# Shaping a minibinder against a CesT family chaperone

A phenylalanine on the target's beta sheet offers a binder a broad aromatic surface, with aliphatic side chains beside it and acidic residues around the rim. The target is a Tir chaperone protein (CesT) family protein from Succinivibrio dextrinosolvens.

Target sequence: MSLFENIMKDFSEETNLEVKIESDNSCAFEFEDLLIVLQYRQAADDIVMFCPLSDPEKIPVFSKEVLYKALSLSFNGEGTGGNFIGISEGALILSRIIPIEQLDGKKLMKILSEFSDKAVFIRDVLKDVYSISKGDEDLGTRDSAKSSVASSLMDVLPV

Starting binder sequence: MSEEEKEEKLSPEEAKKKLKEILEMDDAEKIKEALEEKGYSVIFQSENNGKKTFILKKKGSPTYQFVLIKADSKTNKLIRSAIYIIKEIQ

Backbone model:
Amino acid sequence: MSLFENIMKDFSEETNLEVKIESDNSCAFEFEDLLIVLQYRQAADDIVMFCPLSDPEKIPVFSKEVLYKALSLSFNGEGTGGNFIGISEGALILSRIIPIEQLDGKKLMKILSEFSDKAVFIRDVLKDVYSISKGDEDLGTRDSAKSSVASSLMDVLPV
Amino acid sequence: MSEEEKEEKLSPEEAKKKLKEILEMDDAEKIKEALEEKGYSVIFQSENNGKKTFILKKKGSPTYQFVLIKADSKTNKLIRSAIYIIKEIQ
């Protein structure tokens, strides 16, 4: 049994989750209403933990306000808990690289708890930012003539 | 012509649209069975507080393609679903 398999067995016992490792050395489960994916990378000897921060159909990644906020949260790592925010296939993804050396199921559970807390926080922040920006569009035109002039080229984009 | 011929020639966008149509069923067991016919496998399931969750992953895809289904354990009525497509990590 590989070290990764042992860690995931120990983790499954600690969490009472029936987590299975797939043939590609990945596994996934639900935790605090998040999809959590773990991928072991043999060449790097580490685990990548990642989760989508939103349903891509509900919060499109191309929202400028959402992207700006995601970058702002990433500035010094504090807003992301030292995790990475990235984009994959139109979704915002939080990720973390976990060295497998000296890792056990209990440490992995602690990492998961900290990771998921940040993911929920970021998701909620981005959801609020999107709702505010969409609410402004629904209330009609920009206020002031300056705003109207500045946005004329952007009016060709679908809403 | 047959529905099976249309299925074989779907683009990624058409496949995602078909997947959304499957998720419009309000029965988690029927959704699971339909997804399994499309090459998905259940990779995680849990049940707690009268709710059950399935996570399905599409086999043989160069991307992670997951479907999450949460439903009432007794009625199988769908509570939540989501489609996630994520580039495979190297």
């Amino acid at each position: 049994m590989s070290l990764f398999e042992n860690i995931m067995k120990d983790f499954s016992e600690e969490t009472n989750l029936e987590v299975k490792i797939e043939s590609d050395n990945s596994c996934a489960f639900e935790f605090e209403d998040l999809l959590i994916v773990l991928q072991y990378r043999q060449a790097a000897d580490d685990i990548v933990m990642f989760c989508p921060l939103s349903d891509p159909e509900k919060i499109p990644v191309f929202s400028k306000e959402v992207l700006y906020k995601a970058l702002s949260l990433s500035f010094n790592g504090e807003g992301t808990g030292g995790n990475f925010i990235g984009i994959s296939e139109g979704a915002l993804i939080l990720s973390r690289i976990i060295p497998i050396e000296q890792l056990d199921g209990k440490k992995l559970m602690k990492i998961l708890s900290e990771f998921s807390d940040k993911a929920v926080f970021i998701r909620d922040v981005l959801k609020d930012v999107y709702s505010i920006s969409k609410g402004d569009e629904d209330l009609g035109t920009r206020d002031s003539a300056k705003s109207s002039v500045a946005s004329s080229l952007m009016d060709v984009l679908p809403v | 012509m047959s529905e099976e011929e249309k299925e074989e020639k779907l683009s990624p966008e058409e496949a995602k649209k078909k997947l959304k149509e499957i998720l419009e069923m309000d029965d988690a067991e029927k959704i699971k069975e339909a997804l399994e016919e499309k090459g998905y496998s259940v990779i995680f399931q849990s049940e707690n507080n009268g709710k059950k969750t399935f996570i399905l992953k599409k086999k043989g895809s160069p991307t992670y393609q997951f479907v999450l289904i949460k439903a009432d354990s007794k009625t199988n009525k769908l509570i939540r679903s989501a489609i996630y497509i994520i580039k495979e990590i190297q």

The 90-residue minibinder lays its own sheet across that phenylalanine, target F50, and the target's L35, V37, P52 and I93. The acidic rim includes target D24, E30, D33 and E89.

Nothing here is measured: the structures are predicted, and every binding effect is inferred from a model's assessment of the interface. Each round mutates the best design so far, called the reference.

## Round 1: K57M, I85L, K87L

Binder K57 forms a salt bridge with target D24 and a hydrogen bond with target S26. Binder I85 rests against target E89, and the binder backbone at K87 bonds to target S88.

The mutations are predicted to diminish binding, so the starting design remains the reference. The leucines preserve the old contacts, but M57 only grazes target E22, and binder Y64 leaves target Q39 and F50. Losing the charge pair at position 57 is a plausible cause.

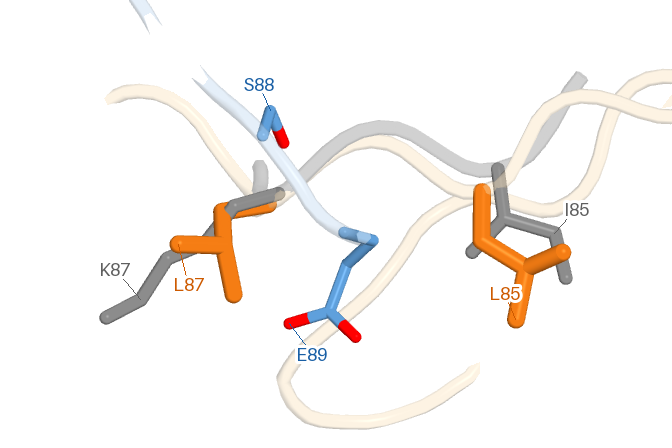
K87L and I85L beside target S88 and E89, with old side chains gray, new ones orange and target residues blue. Here and below, any dashes link polar atoms that lie close in one sampled model; the text follows the consensus of the predictions, so the two can differ.

## Round 2: I85Y, I86K, E88Y

Binder I85 touches target E89, binder I86 sits on target F50 and I93, and binder E88 has no consistent partner.

The result is a large predicted loss. The binder shifts, and although Y85 still meets target E89, K86 gives up the hydrophobic contacts. A charge probably fits poorly here, since a nonpolar patch cannot replace the water it must shed.

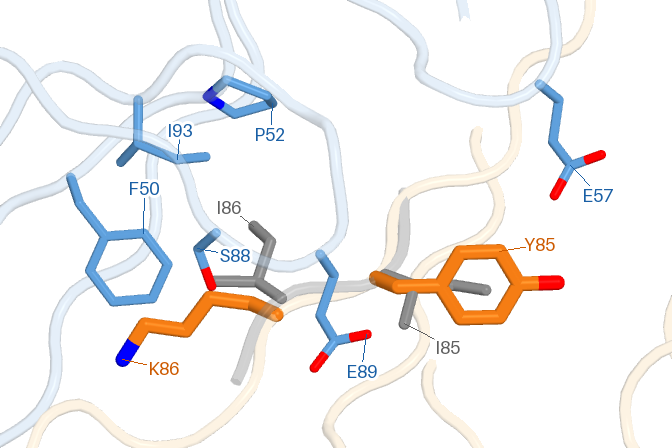
I86K and I85Y with target F50, E89 and I93.

## Round 3: F44M, Y64Q, L68D

Binder F44 covers target L17, F29 and E30. Binder Y64 hydrogen-bonds to target Q39 and leans on F50, while binder L68 lies against target E30.

The calculation strongly disfavors this set and finds no reliable binding arrangement. Removing aromatic surface and placing an aspartate near target E30 could each contribute.

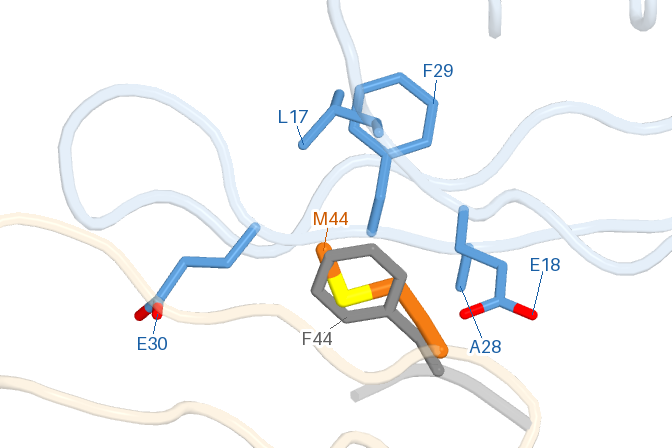
F44M with target L17, F29 and E30.

## Round 4: F44Y, I86T, K87R

Binder F44 and I86 occupy separate patches, around target F29 and F50 respectively, and binder K87 makes its backbone bond to target S88.

Binding is predicted to diminish. Y44 loses target L17, T86 keeps target F50 but loses I93, and R87 trades the backbone bond for contact with target E89. Thinner hydrophobic packing may explain the result.

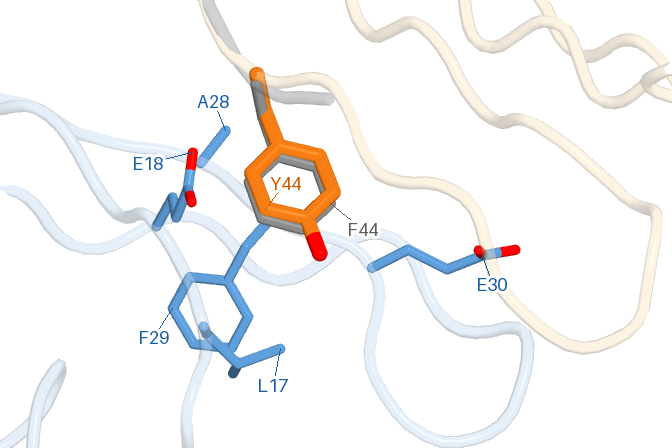
F44Y near target L17, F29 and E30.

## Round 5: F44A, Y84K

Binder F44 spans target L17, F29 and E30, and binder Y84 lies over target L35 and P52.

A steep predicted loss follows, and the binder can no longer be placed with confidence. Alanine lacks the ring's reach and lysine brings charge to a nonpolar surface, so either could be responsible.

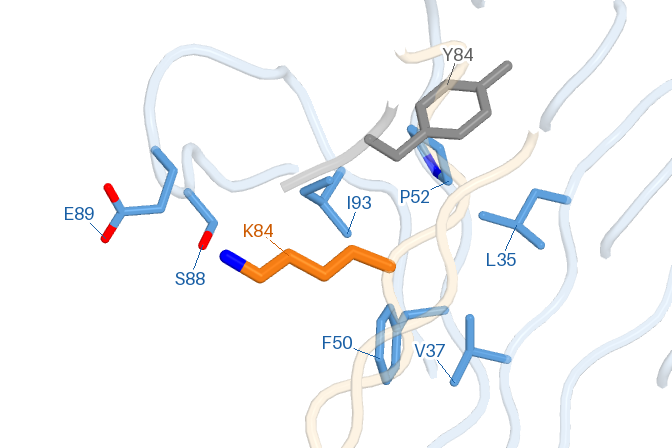
Y84K overlaid on the reference pose, with target L35, V37 and P52.

## Round 6: I55F, Y64A, K70E

Binder I55 contacts target F29, E30 and L35, and binder Y64 meets target Q39 and F50. Binder K70 forms salt bridges with target E30 and D33.

This combination is predicted to diminish binding sharply. No dependable structure of the complex emerges, leaving crowding at 55, lost packing at 64 and repulsion at 70 as possible causes.

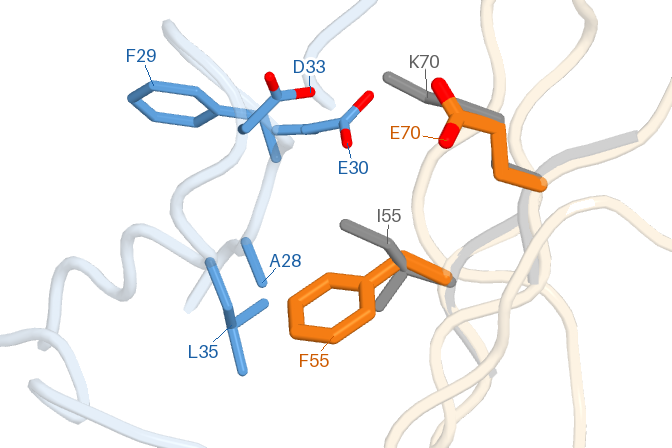
I55F and K70E overlaid on the reference pose, with target F29, E30, D33 and L35.

## Round 7: R80N, E88W

Binder R80 pairs with target E30 and hydrogen-bonds to the backbone of target D33. Binder E88, in a loop, makes no lasting contact.

Predicted binding is about unchanged, and neither mutation is kept. N80 merely brushes target K58. W88 settles on target Q39, R41, V48 and F50, but binder I89 loses V48 and F50. The tryptophan may largely replace its neighbor's packing, or its benefit may offset the missing arginine.

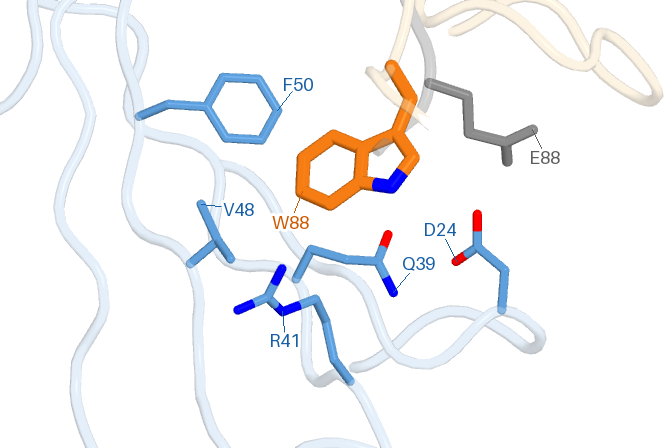
E88W with target Q39, R41, V48 and F50.

## Round 8: K70E, K87R

Binder K70 pairs with target E30 and D33, while binder K87 bonds through its backbone to target S88.

The pair is disfavored by the calculation. R87 retains the backbone bond, whereas E70 loses touch with the target. Charge reversal is the likelier cause, since it puts a carboxylate opposite an acidic edge.

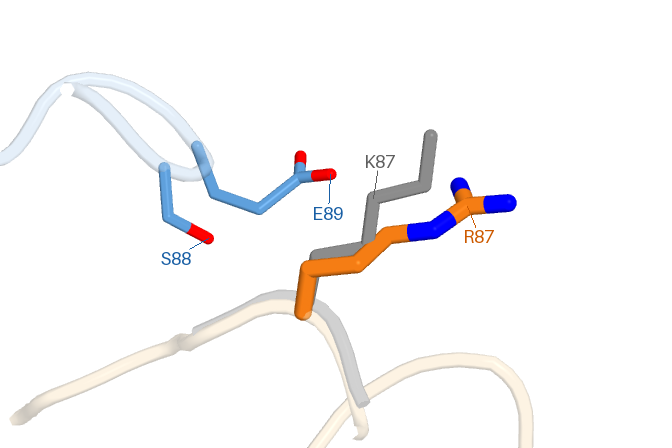
K87R beside target S88 and E89.

## Round 9: V42A, Y64H, S81N

Binder V42 has no regular target partner, and binder S81 only skims target D55. Binder Y64 engages target Q39 and F50.

The outcome is a predicted loss. Contacts at 42 and 81 stay as they were, but H64 makes only glancing contact with target D24, S26, Q39 and F50. Histidine may be too short to replace tyrosine, although the other mutations could affect the binder's own fold.

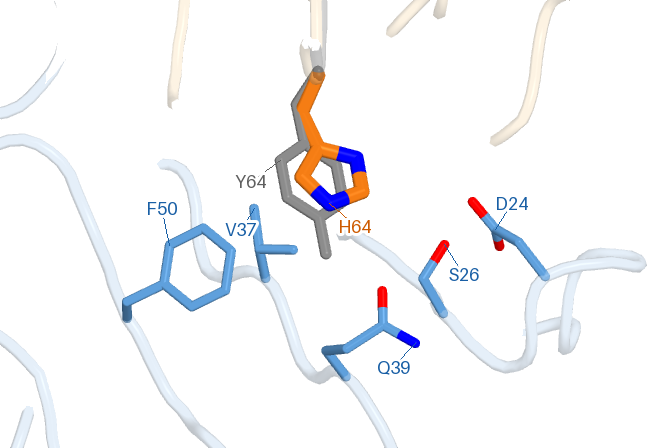
Y64H with target D24, S26, Q39 and F50.

## Round 10: Y84K, Q90S

Binder Y84 rests on target L35 and P52, and the binder's terminal Q90 hardly reaches target R41.

Predicted binding falls sharply. K84 still contacts target L35 and P52, S90 has no stable partner, and binder F44 loses target L17. Because Q90 does so little at the interface, suspicion falls on the lysine: it can touch a hydrophobic patch without suiting it chemically.

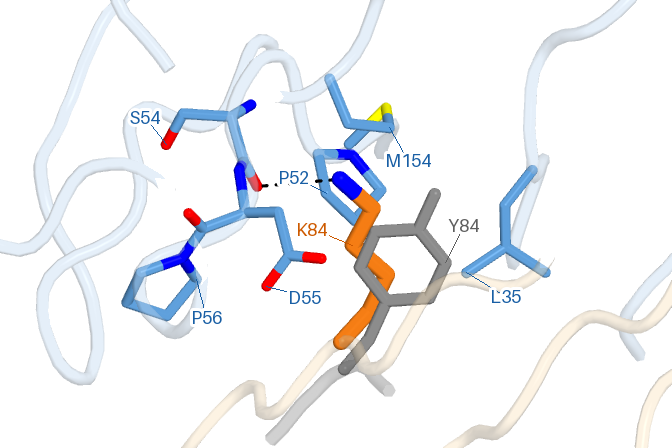
Y84K with target L35, P52 and P56.

## Round 11: F44Q, Y64A

The ring of binder F44 meets target L17, F29 and E30, and binder Y64 reaches target Q39 and F50.

The calculation disfavors the change, and the starting design is still the reference. Q44 holds only target F29, A64 loses contact, and binder I86 leaves target I93. The rings seem to supply coverage that these replacements cannot.

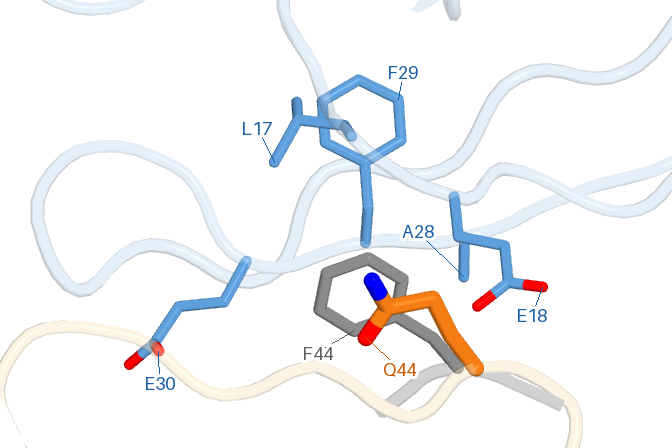
F44Q near target L17, F29 and E30.

## Round 12: S46R, Y84L

Binder S46 has no persistent contact with the target, while binder Y84 covers target L35 and P52.

These mutations are predicted to boost binding, and the variant becomes the reference. R46 reaches target L17, and L84 nestles against target V37, P52 and I93. Nearby packing rearranges: binder I55 gains target A28 and binder L68 gains target L35, while binder Y64 loses target F50. A branched, nonpolar leucine may let the sheets fit together better than tyrosine does.

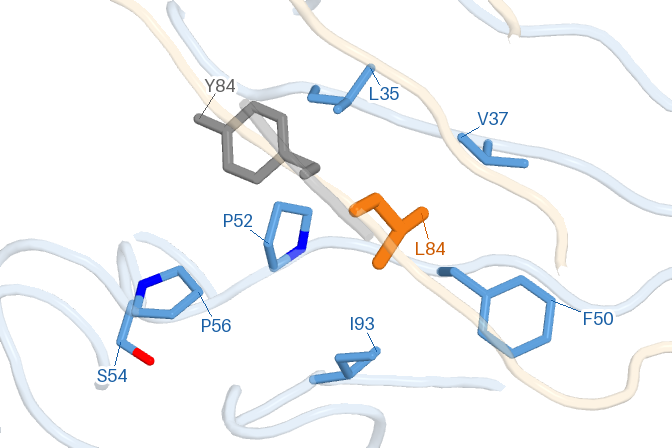
Y84L among target L35, V37, P52 and I93.

## Round 13: R46L, K87I

In the new reference, binder R46 touches target L17, and binder K87 lies against target E89 in a salt bridge.

The predicted loss is large. L46 disengages, I87 lands on target F50, and the binder shifts, taking its L68 off target E30 and L35. A new hydrophobic side chain at 87 may draw the strand into a poorer alignment, though leucine there makes no such move in round 1.

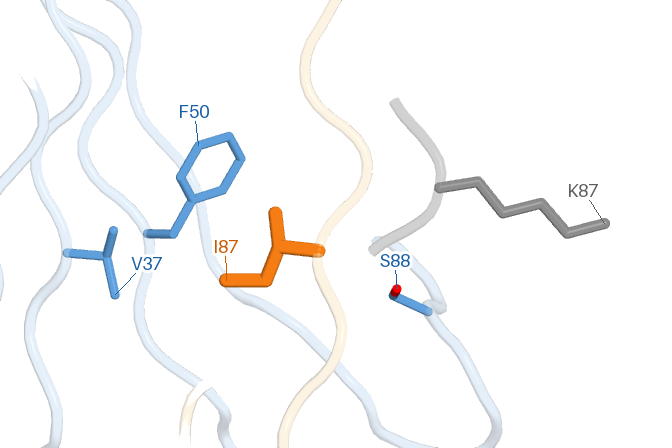
K87I with target V37, F50 and S88, the reference binder overlaid on the variant's pose.

## Round 14: F66Y, L68Y

Binder F66 sits on target A28 and V37, and binder L68 on target E30 and L35.

The calculation heavily disfavors the pair and yields no trustworthy placement of the binder. Extra bulk between the sheets may be the problem, but there are no reliable contacts to confirm it.

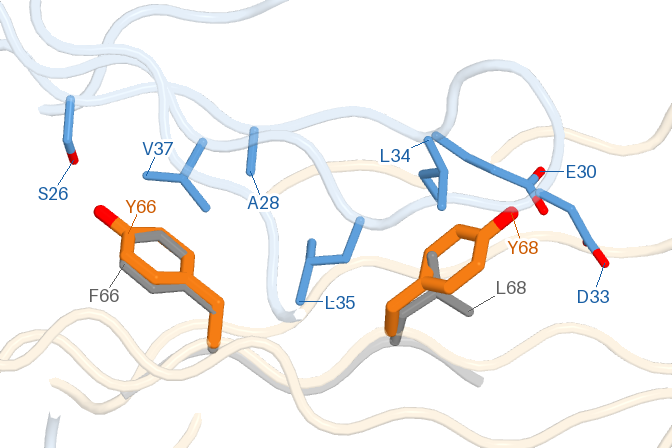
F66Y and L68Y overlaid on the reference pose, with target A28, E30, L35 and V37.

## Round 15: R46A, R80Q

Binder R46 contacts target L17. Binder R80 now lies against target D33, close to the like charge of target R123.

The calculation shows essentially no change, and the reference stays. A46 loses contact, while Q80 hydrogen-bonds to the backbone of target D33. Unless the effects cancel, neither arginine is essential, which points toward Y84L as the main contributor in round 12.

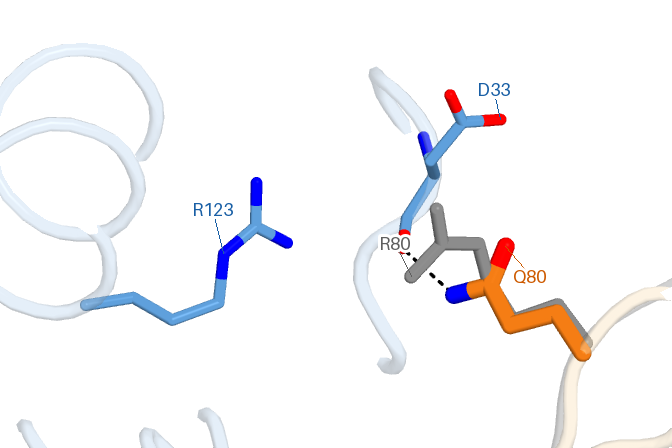
R80Q with target D33 and R123.

## Round 16: F66Y, K70Q, K87P

Binder F66 covers target A28 and V37. Binder K70 forms salt bridges with target E30 and D33, as binder K87 does with target E89.

Together they give a predicted gain, and all are carried into a new reference. Y66 keeps its packing and adds a hydrogen bond to target S26, Q70 hydrogen-bonds to target D33, and P87 lightly touches target S88. The hydrogen bonds may compensate for the lost salt bridges, and proline may stiffen the strand's end, but no mutation is isolated. Tolerance of Y66 here makes L68Y the likelier problem in round 14.

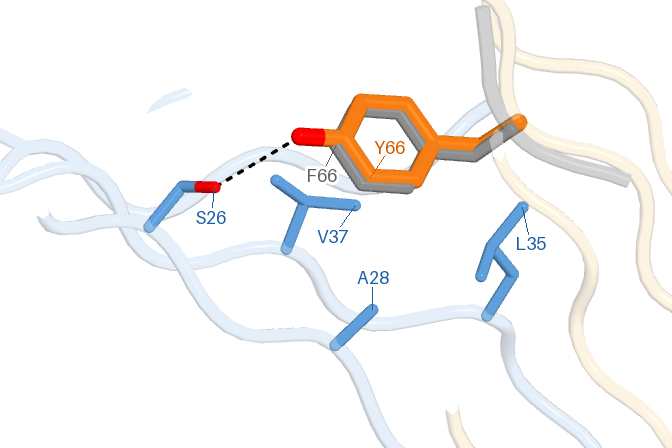
F66Y with target S26, A28 and V37.

## Round 17: L68Q, L84Y

Binder L68 lies on target E30 and L35, and binder L84 on target V37, P52 and I93.

The mutations are predicted to diminish binding and are dropped. Q68 hydrogen-bonds to target E30 and the D33 backbone, Y84 returns to target L35 and P52, and binder Y66 loses its bond to target S26. New polar contacts apparently do not repay the lost leucine packing.

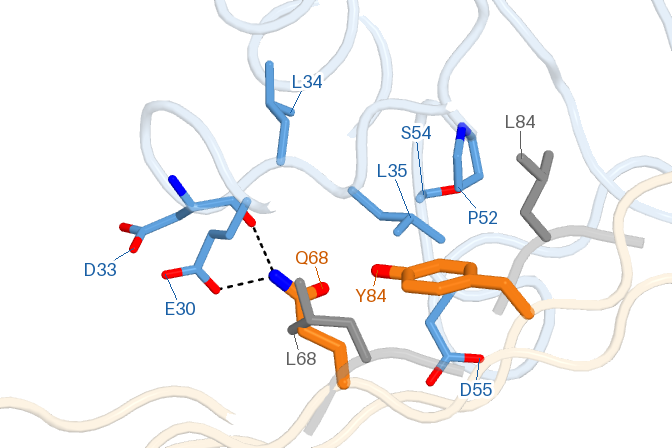
L84Y and L68Q with target E30, D33, L35 and P52.

## What the target wants

The best design overall comes from round 16. It carries S46R, F66Y, K70Q, Y84L and K87P, has a confidently modelled interface, and is predicted to bind better than the start.

Final binder sequence: MSEEEKEEKLSPEEAKKKLKEILEMDDAEKIKEALEEKGYSVIFQRENNGKKTFILKKKGSPTYQYVLIQADSKTNKLIRSAILIIPEIQ

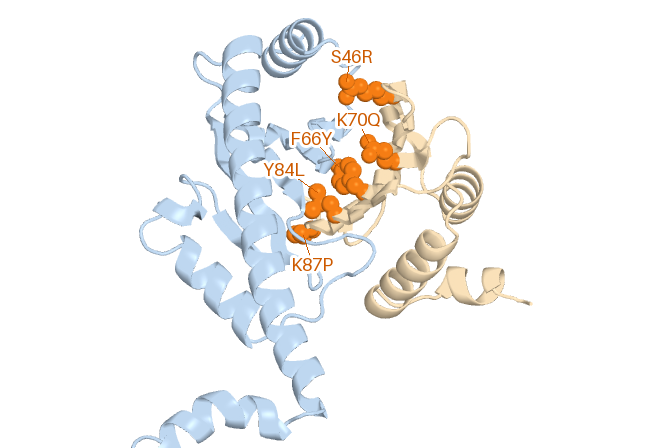
The final complex, with the target pale blue, the binder pale orange and side chains that differ from the start as orange spheres.

Because the mutations come in groups, preferences at single positions are inferences. The predictions favor an aliphatic center on the binder: L84 against target V37, P52 and I93, I86 on target F50, and I55 and L68 over target L35. Around it they favor the binder aromatics F44, Y64 and Y66, the last offering its hydroxyl to target S26.

At the acidic rim, the favored designs present hydrogen-bond donors: lysine at binder 57 for target D24, and glutamine or lysine at binder 70 for target D33. Binder positions 46, 80 and 88 appear more forgiving, while 87 accepts proline in the one combination tried.

The calculations argue against lysine at binder 84 or 86, acids at 68 or 70, smaller side chains at 44 or 64, and bulky rings at 55 or 68. They favor a snug nonpolar center, with charges kept at the rim and matched to their partners.